Fitting a minibinder to dynein light chain from Digenea

A histidine stands on an exposed strand of the Digenea dynein light chain, with a lysine-rich helix on one side and a patch of hydrophobic side chains on the other. Together they formed the site for an 84-residue minibinder. All the structures and changes in binding described here were computed, and none was measured.

The target sequence: MDRSYGRALRSMNDRVNTCIVKCVDMSEEMQQEAIAVSTTALQEYNIEKDIAKYIKKEFDKQYGPPWHCIVGRNYGSYVTHEVNHFIYFYSGQTAILLFRSG

The starting binder: SSIVVHKHKVDGKYVLTIYFIDNNGNVVEITIVVDADEDNEIVVVLDDGSDDDDDPVVIFPIDADDDDVEVVIDDDGDVVTIVI

A model of the two together, with the target as the first chain:
């Protein structure tokens, strides 16, 4: 567990996003893009629905559909039976799961 | 496309399940486990493989006293609630 996680909750004005990858099965390039797209989404939107839609649509555009995106806090998950196109990570205190189903 | 959504509360945790088959025949199964927390909700944006602009959105309120599930087809605010 990353013990540097002692920062207090901050407004989006802080703009410093600590990214902690929990599980990944995708190329390094795609992983970095997922983090970058998510950072942009968190800067642009305050509503989880809009954040998730932005990320999913950007990945559809860059890598081809069908991508799905889950946004929330403190959840655990698994995606069964979908081949190896997923990342689960924290950007700040937001947990993001992004995966392709086909 | 039909999206099957379940929400079950077990020992103070919610188990949230989404299942559907997209327009290309791919099975999508998602299981989420999360503590009840009135300040949290879990939002899932899905791709059903259709050519329309509407990505289905499933919103799970995870309030400690709330057993309801909301499914939103987010084109101009249509909301479908499924109680499990």
């Amino acid at each position: 567990m990353d013990r540097s996680y002692g920062r207090a909750l901050r407004s989006m004005n802080d703009r410093v996003n600590t990214c902690i990858v929990k599980c990944v099965d995708m190329s390094e390039e795609m992983q970095q893009e997922a983090i970058a797209v998510s950072t942009t989404a968190l800067q642009e939107y305050n509503i989880e629905k809009d954040i998730a839609k932005y990320i999913k649509k950007e990945f559809d555009k860059q890598y081809g559909p069908p991508w799905h995106c889950i946004v929330g806090r403190n959840y655990g998950s698994y995606v069964t039976h979908e081949v190896n196109h997923f990342i689960y990570f924290y950007s700040g205190q937001t947990a993001i799961l992004l995966f392709r189903s086909g | 496309s039909s999206i099957v959504v379940h929400k079950h509360k077990v020992d103070g945790k919610y188990v949230l399940t989404i299942y559907f088959i997209d327009n290309n025949g791919n099975v999508v199964e998602i299981t989420i486990v999360v503590d009840a927390d009135e300040d949290n909700e879990i939002v899932v944006v899905l791709d059903d493989g259709s050519d329309d602009d509407d990505d289905p959105v499933v919103i799970f309120p995870i309030d400690a006293d709330d057993d309801d599930v909301e499914v939103v087809i987010d084109d101009d605010g249509d909301v479908v609630t499924i109680v499990i």

That histidine is the target's His68. The binder's fourth strand paired with the target backbone at Cys69 and Val71, and its third strand at Gly76 and Tyr78. Between these pairings, binder side chains covered His68, Ile70, Tyr75 and Phe99. Each trial made substitutions in the best binder so far, called the parent, and was compared with it.

Trial 1 made T81V in the binder's seventh strand, where Thr81 had no lasting contact with the target. Predicted binding improved, and this design became the parent. Val81 made no contact either, but its neighbour Val80 now rested on the target's Lys49. Valine suits strands and may have steadied this one.

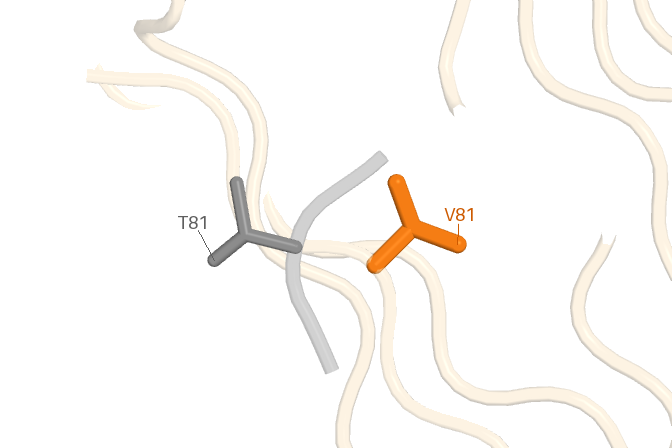
T81V with the old binder laid onto the new pose and no target residue near enough to draw; close-ups show old side chains in gray, new ones in orange and target residues in blue. Here and below, any dashes link polar atoms that lie close in one sampled model; a bond that most other predictions lack is treated as absent in the text.

Trial 2 combined D22K in the second strand with T31V in the third. Asp22 had grazed the target's Ser101, and Thr31 had brushed Tyr78, Val79 and Thr80. The pair reduced predicted binding. Lys22 hydrogen-bonded to the Ser101 backbone, while Val31 lay against Tyr78 and made backbone bonds to it and Ser77. However, the binder's Ile30 and Ile32 came off the target's Ile70, which may have outweighed those gains.

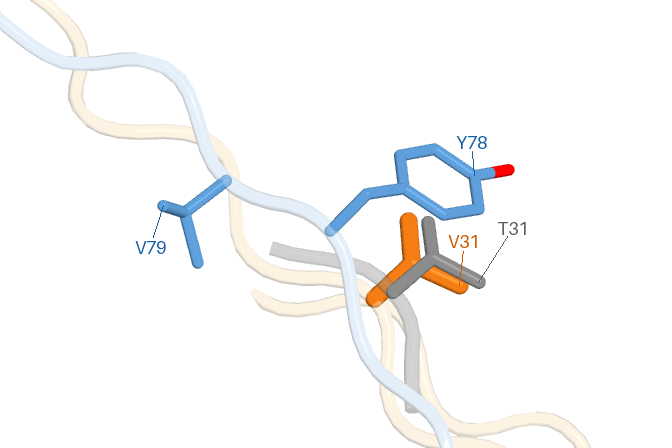
T31V beside the target's Tyr78 and Val79.

Trial 3 tested D22K alone, again replacing the aspartate that skimmed the target's Ser101. Predicted binding was reduced. The lysine only brushed the target's Pro66, His68, Ser101 and Gly102. The contacts offer no clear cause, but D22K could have been enough to account for the previous result.

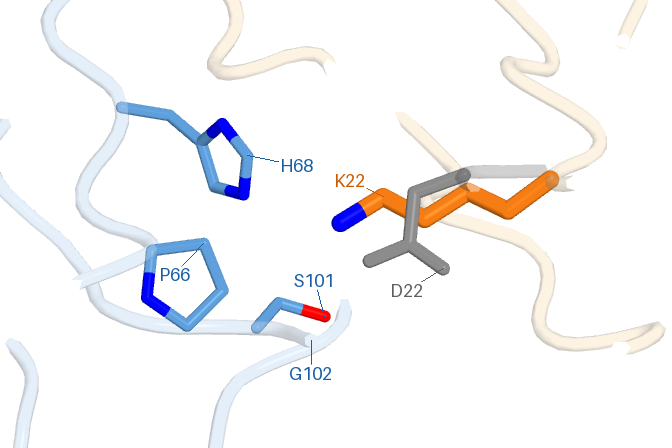
D22K near the target's Pro66, His68, Ser101 and Gly102.

Trial 4 paired V43I with D76T. Val43, in the fourth strand, had lain against the target's Glu48 and Lys49 while bonding to the Val71 backbone, and Asp76, in a loop, had formed a salt bridge with Lys57. Predicted binding fell sharply. Ile43 kept the valine's contacts, but Thr76 lost hold of the target, and the bridge from the binder's Asp74 to Lys53 also went. Weaker attraction to the helix is a plausible cause, though the two substitutions cannot be separated.

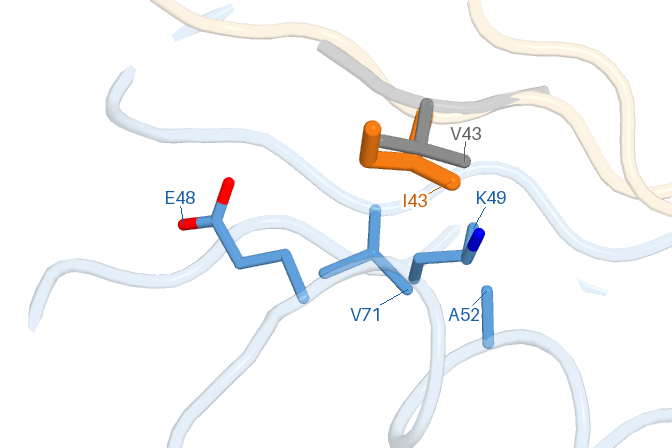
V43I among the target's Glu48, Lys49, Ala52 and Val71.

In trial 5, V43S put a small polar side chain where valine had met the target's Glu48 and Lys49. The result was reduced predicted binding. Ser43 kept those contacts and added a hydrogen bond to the Lys49 backbone, but the binder's Asp74 and Asp76 lost their salt bridges. Serine probably filled the space less well and gave the strand less support.

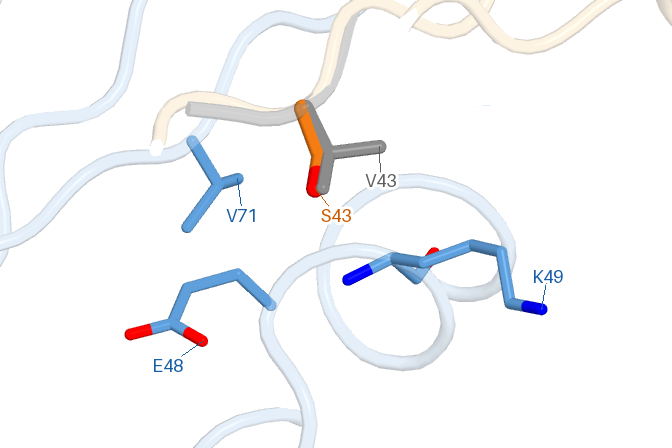
V43S with the target's Glu48, Lys49 and Val71.

Trial 6 joined V43I, at the same spot against the helix, with N40V, which replaced an asparagine lightly touching the target's Arg73 and Asn74. Predicted binding declined. Val40 found no steady partner, Ile43 touched what valine had, and the same salt bridges disappeared. Either substitution could have been responsible.

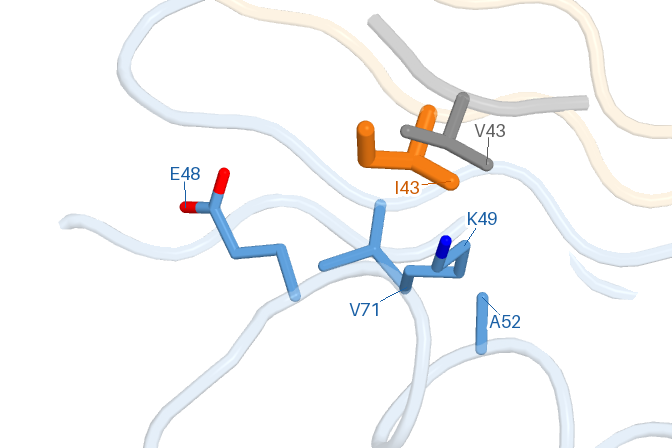
V43I beside the target's Glu48, Lys49, Ala52 and Val71.

Trial 7 changed the third strand with N26Q and V28H. Asn26 had rested on the target's Gly102, and Val28 on His68 and Phe99. Together they lowered predicted binding. Gln26 made only glancing contact, and His28 hydrogen-bonded to Ser101 instead of covering the two rings. The binder's Ile30 also left Ile70 and Phe99, suggesting that a polar bond was a poor exchange for hydrophobic packing.

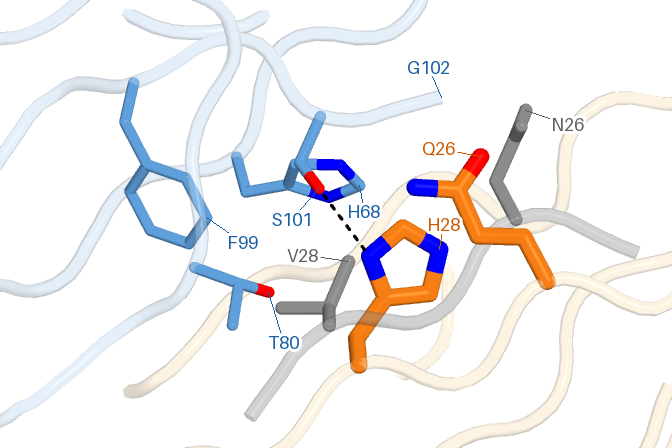
V28H and N26Q with the target's His68, Thr80, Phe99, Ser101 and Gly102.

Trial 8 made V43F, at the valine facing the target's Glu48 and Lys49, and L46S, at a loop leucine lying on His68. Predicted binding was greatly reduced. Phe43 retained the old contacts and Ser46 hydrogen-bonded to His68, but the binder's Val28, Ile30 and Asp47 came away from His68, Ile70 and Pro66, respectively. Extra bulk at one position or lost hydrophobic surface at the other may have unsettled the fit.

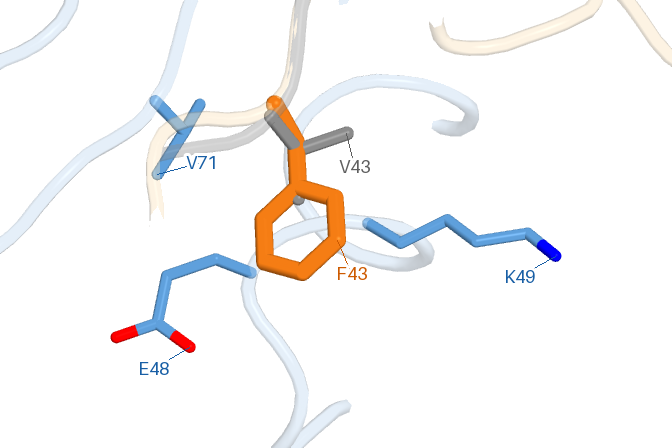
V43F against the target's Glu48, Lys49 and Val71.

Trial 9 introduced leucine twice, as I30L and V43L. Ile30 had covered the target's Ile70 and Phe99, and Val43 had met the helix. A large drop in predicted binding followed. Leu30 reached Phe99 but not Ile70, and although Leu43 kept its contacts, the Asp74 and Asp76 bridges to the target were lost. Both original residues branch at the beta carbon, a shape that favors strands, and leucine's lack of that branch may have mattered.

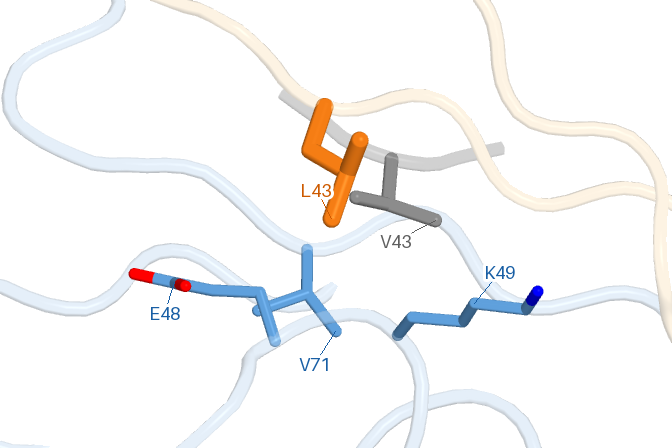
V43L with the target's Glu48, Lys49 and Val71.

Trial 10 was E41Y, replacing a fourth-strand glutamate that sat close to the like charge of the target's Glu48. Predicted binding was much reduced. Tyr41 lay against Glu48 and hydrogen-bonded to it, yet the binder lost its bridges to Lys53 and Lys57, and Val28 left His68. Accommodating the ring may have cost more than relieving the repulsion gained.

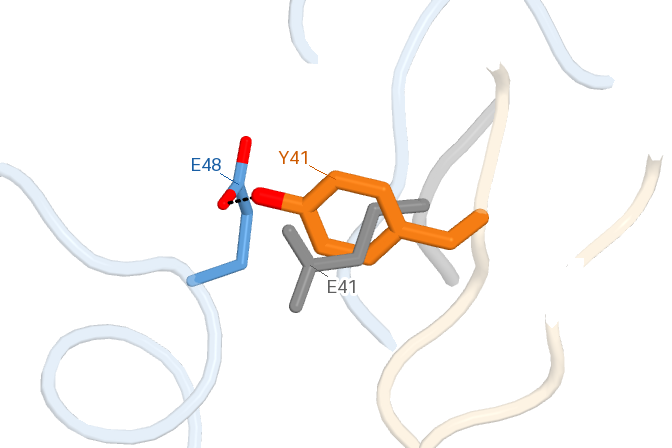
E41Y next to the target's Glu48.

Trial 11, V28I, slightly enlarged the side chain on the target's His68 and Phe99. Predicted binding was essentially unchanged, and the parent stayed. Ile28 kept those contacts and reached Ser101, while the binder's Ile32 slipped off Tyr75. There appeared to be room for another methyl group, with no net benefit.

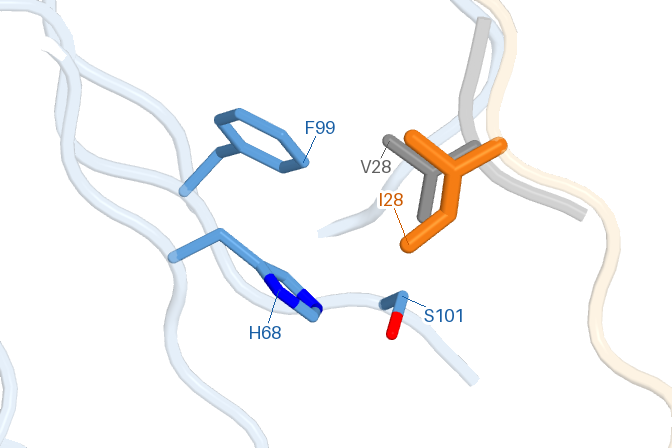
V28I with the target's His68, Phe99 and Ser101.

Trial 12 used D76Q to neutralize the aspartate paired with the target's Lys57. This cut predicted binding substantially. Gln76 had no stable contact, and the binder's Asp74 bridge to Lys53 vanished too. As with threonine earlier, removing an acid probably weakened attraction to the positively charged helix.

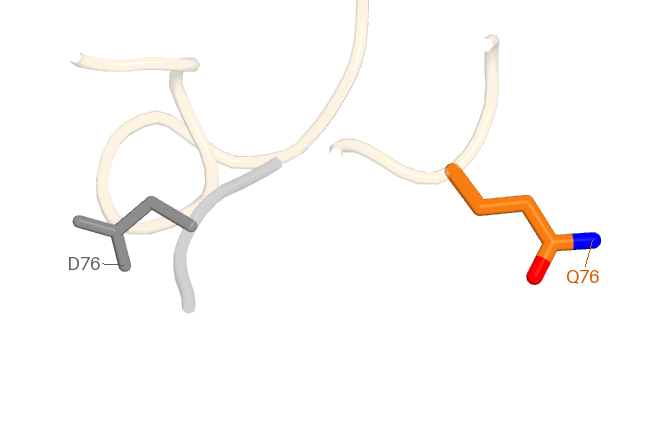
D76Q with the old binder laid onto the new pose and no target residue close enough to show.

Trial 13 combined T31V, at the threonine brushing the target's Tyr78, Val79 and Thr80, with D74E, at the sixth-strand aspartate bridging to Lys53. Predicted binding improved, making this the new parent. Val31 again packed against Tyr78 with backbone bonds to it and Ser77, and the longer Glu74 switched to Lys49, forming a salt bridge and lying against it. The binder's Asp55 settled on Lys56, while the Asp76 bridge was lost, so that bridge was not indispensable. Better strand pairing and a longer reach may both have helped, but neither was tested alone.

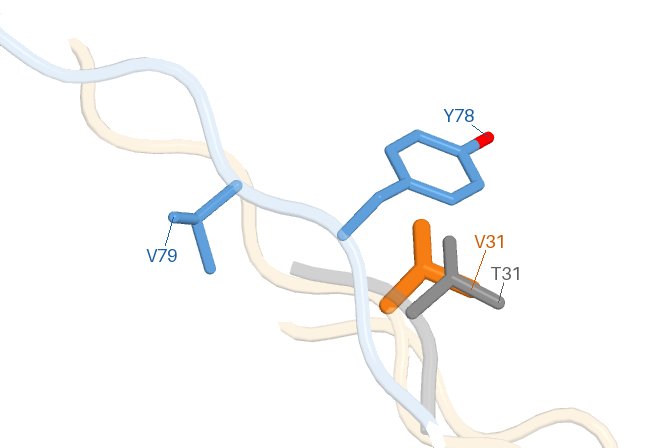
T31V alongside the target's Tyr78 and Val79.

Trial 14 reversed a charge with E74R, at the glutamate now paired with the target's Lys49. Predicted binding dropped steeply. Arg74 made no lasting contact, as would be expected of a positive side chain facing lysines.

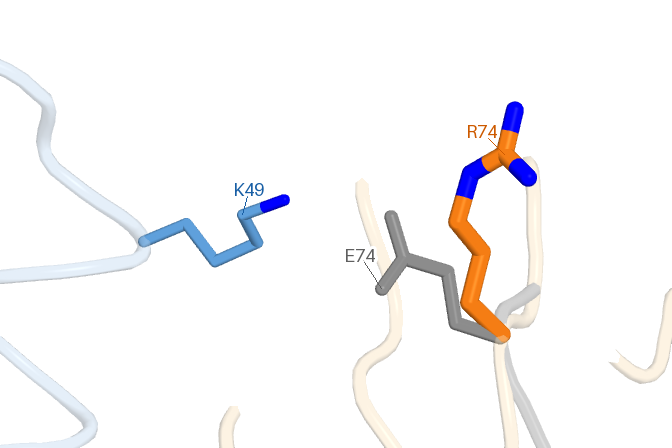
E74R near the target's Lys49.

Trial 15, I84Q, altered the binder's C-terminal residue, which had no regular contact with the target. There was a large reduction in predicted binding. Gln84 also stayed clear of the target, while the binder's Asn26 left Gly102 and Val28 left His68 and Ser101. An effect on the binder's own fold is possible, but the contacts do not establish one.

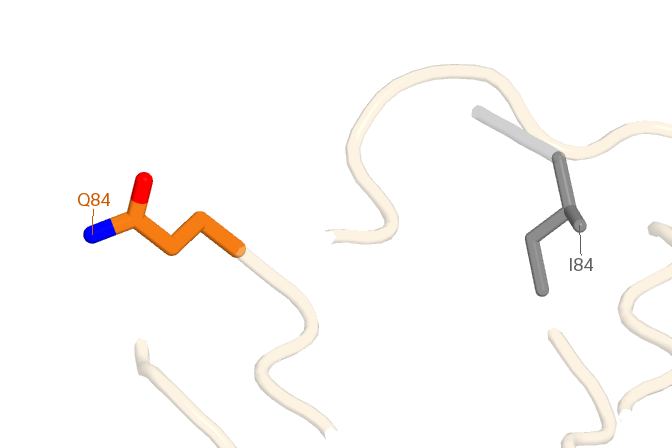
I84Q with the old binder laid onto the new pose and no target residue within drawing range.

Trial 16 paired D22K with the loop substitution D37G. Neither aspartate steadily touched the target in this parent. Predicted binding was far weaker. The new residues made no steady contacts either, and the binder took a different pose. Lost negative charge or a more flexible loop might be the cause.

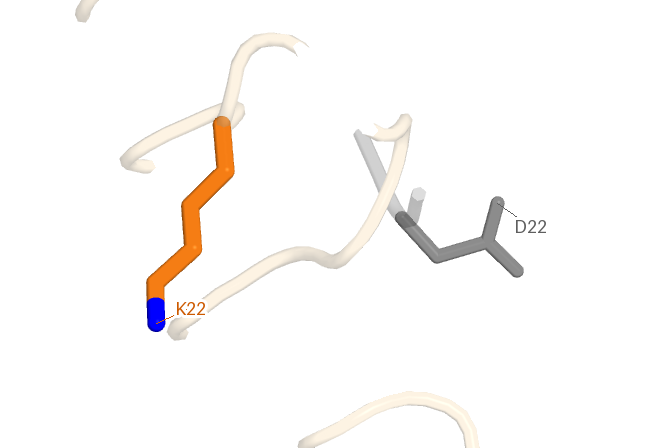
D22K with the old binder laid onto the new pose and no target residue near enough to appear.

Trial 17 tried V43M, a long, flexible replacement for the valine against the target's Glu48 and Lys49. Predicted binding was strongly reduced. Met43 preserved the local contacts, but the binder's Asn26 and Val28 lost their hold on Gly102, His68 and Ser101. Taken with the other replacements, this suggests that valine's compact, branched shape seated the strand best, although the local contacts did not distinguish them.

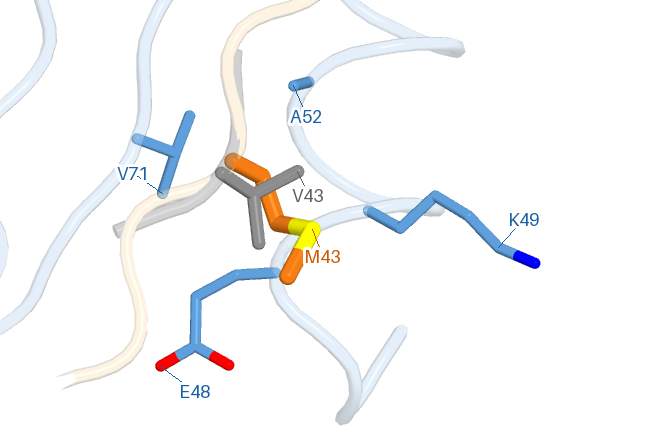
V43M among the target's Glu48, Lys49, Ala52 and Val71.

Trial 18 made D22K and V44A. Asp22 had no steady partner, whereas Val44, in the fourth strand, sat on the target's Ile70. Predicted binding decreased greatly. Neither new residue held the target, the pose shifted, and Asn26 and Val28 again lost contacts. Alanine was probably too short to reach Ile70, but D22K had been unfavorable alone and may share the blame.

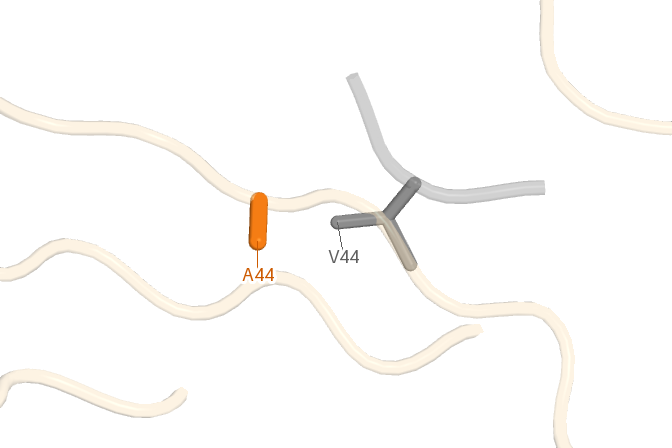
V44A with the old binder laid onto the new pose and no target residue close enough to draw.

The best design came from trial 13 and carried T81V, T31V and D74E. Its predicted binding was much improved over the start, and its interface was modelled with confidence.

The final binder: SSIVVHKHKVDGKYVLTIYFIDNNGNVVEIVIVVDADEDNEIVVVLDDGSDDDDDPVVIFPIDADDDDVEVVIEDDGDVVVIVI

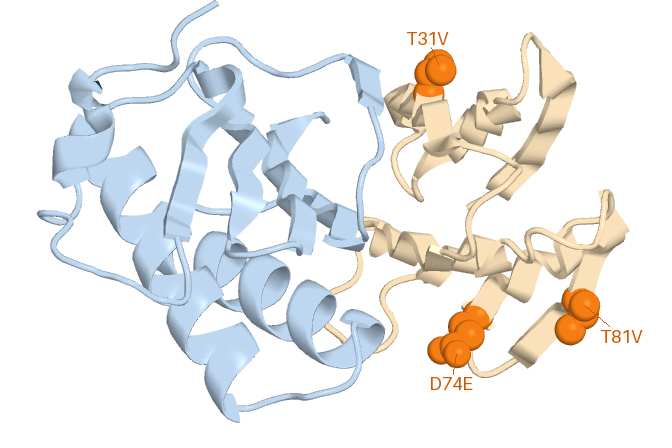
The final complex, with the target in pale blue, the binder in pale orange and the side chains that differ from the start as orange spheres.

For this target, the predictions favored a binder that paired backbones on both sides of the site: Val31 and Val33 with the target's Tyr78 and Gly76, and Val43 and Val45 with Val71 and Cys69. In between, they favored aliphatic side chains, with valine or isoleucine at binder position 28 over His68 and Phe99, Ile30 and Val44 on Ile70, Ile32, Val34 and Ile42 on Tyr75, and Leu46 on His68. Valine was preferred at position 43 over every alternative tried.

Toward the helix, the predictions favored acids, with the binder's Glu74 meeting the target's Lys49, Asp47 and Asp55 meeting Lys56, and Asp53 meeting Lys57. They disfavored positive charge at binder positions 22 and 74, neutralizing Asp76, a tyrosine at 41, and designs that traded hydrophobic packing for a side-chain hydrogen bond. Away from the interface, branched hydrophobic residues at binder positions 81 and 84 also fared better than the polar alternatives.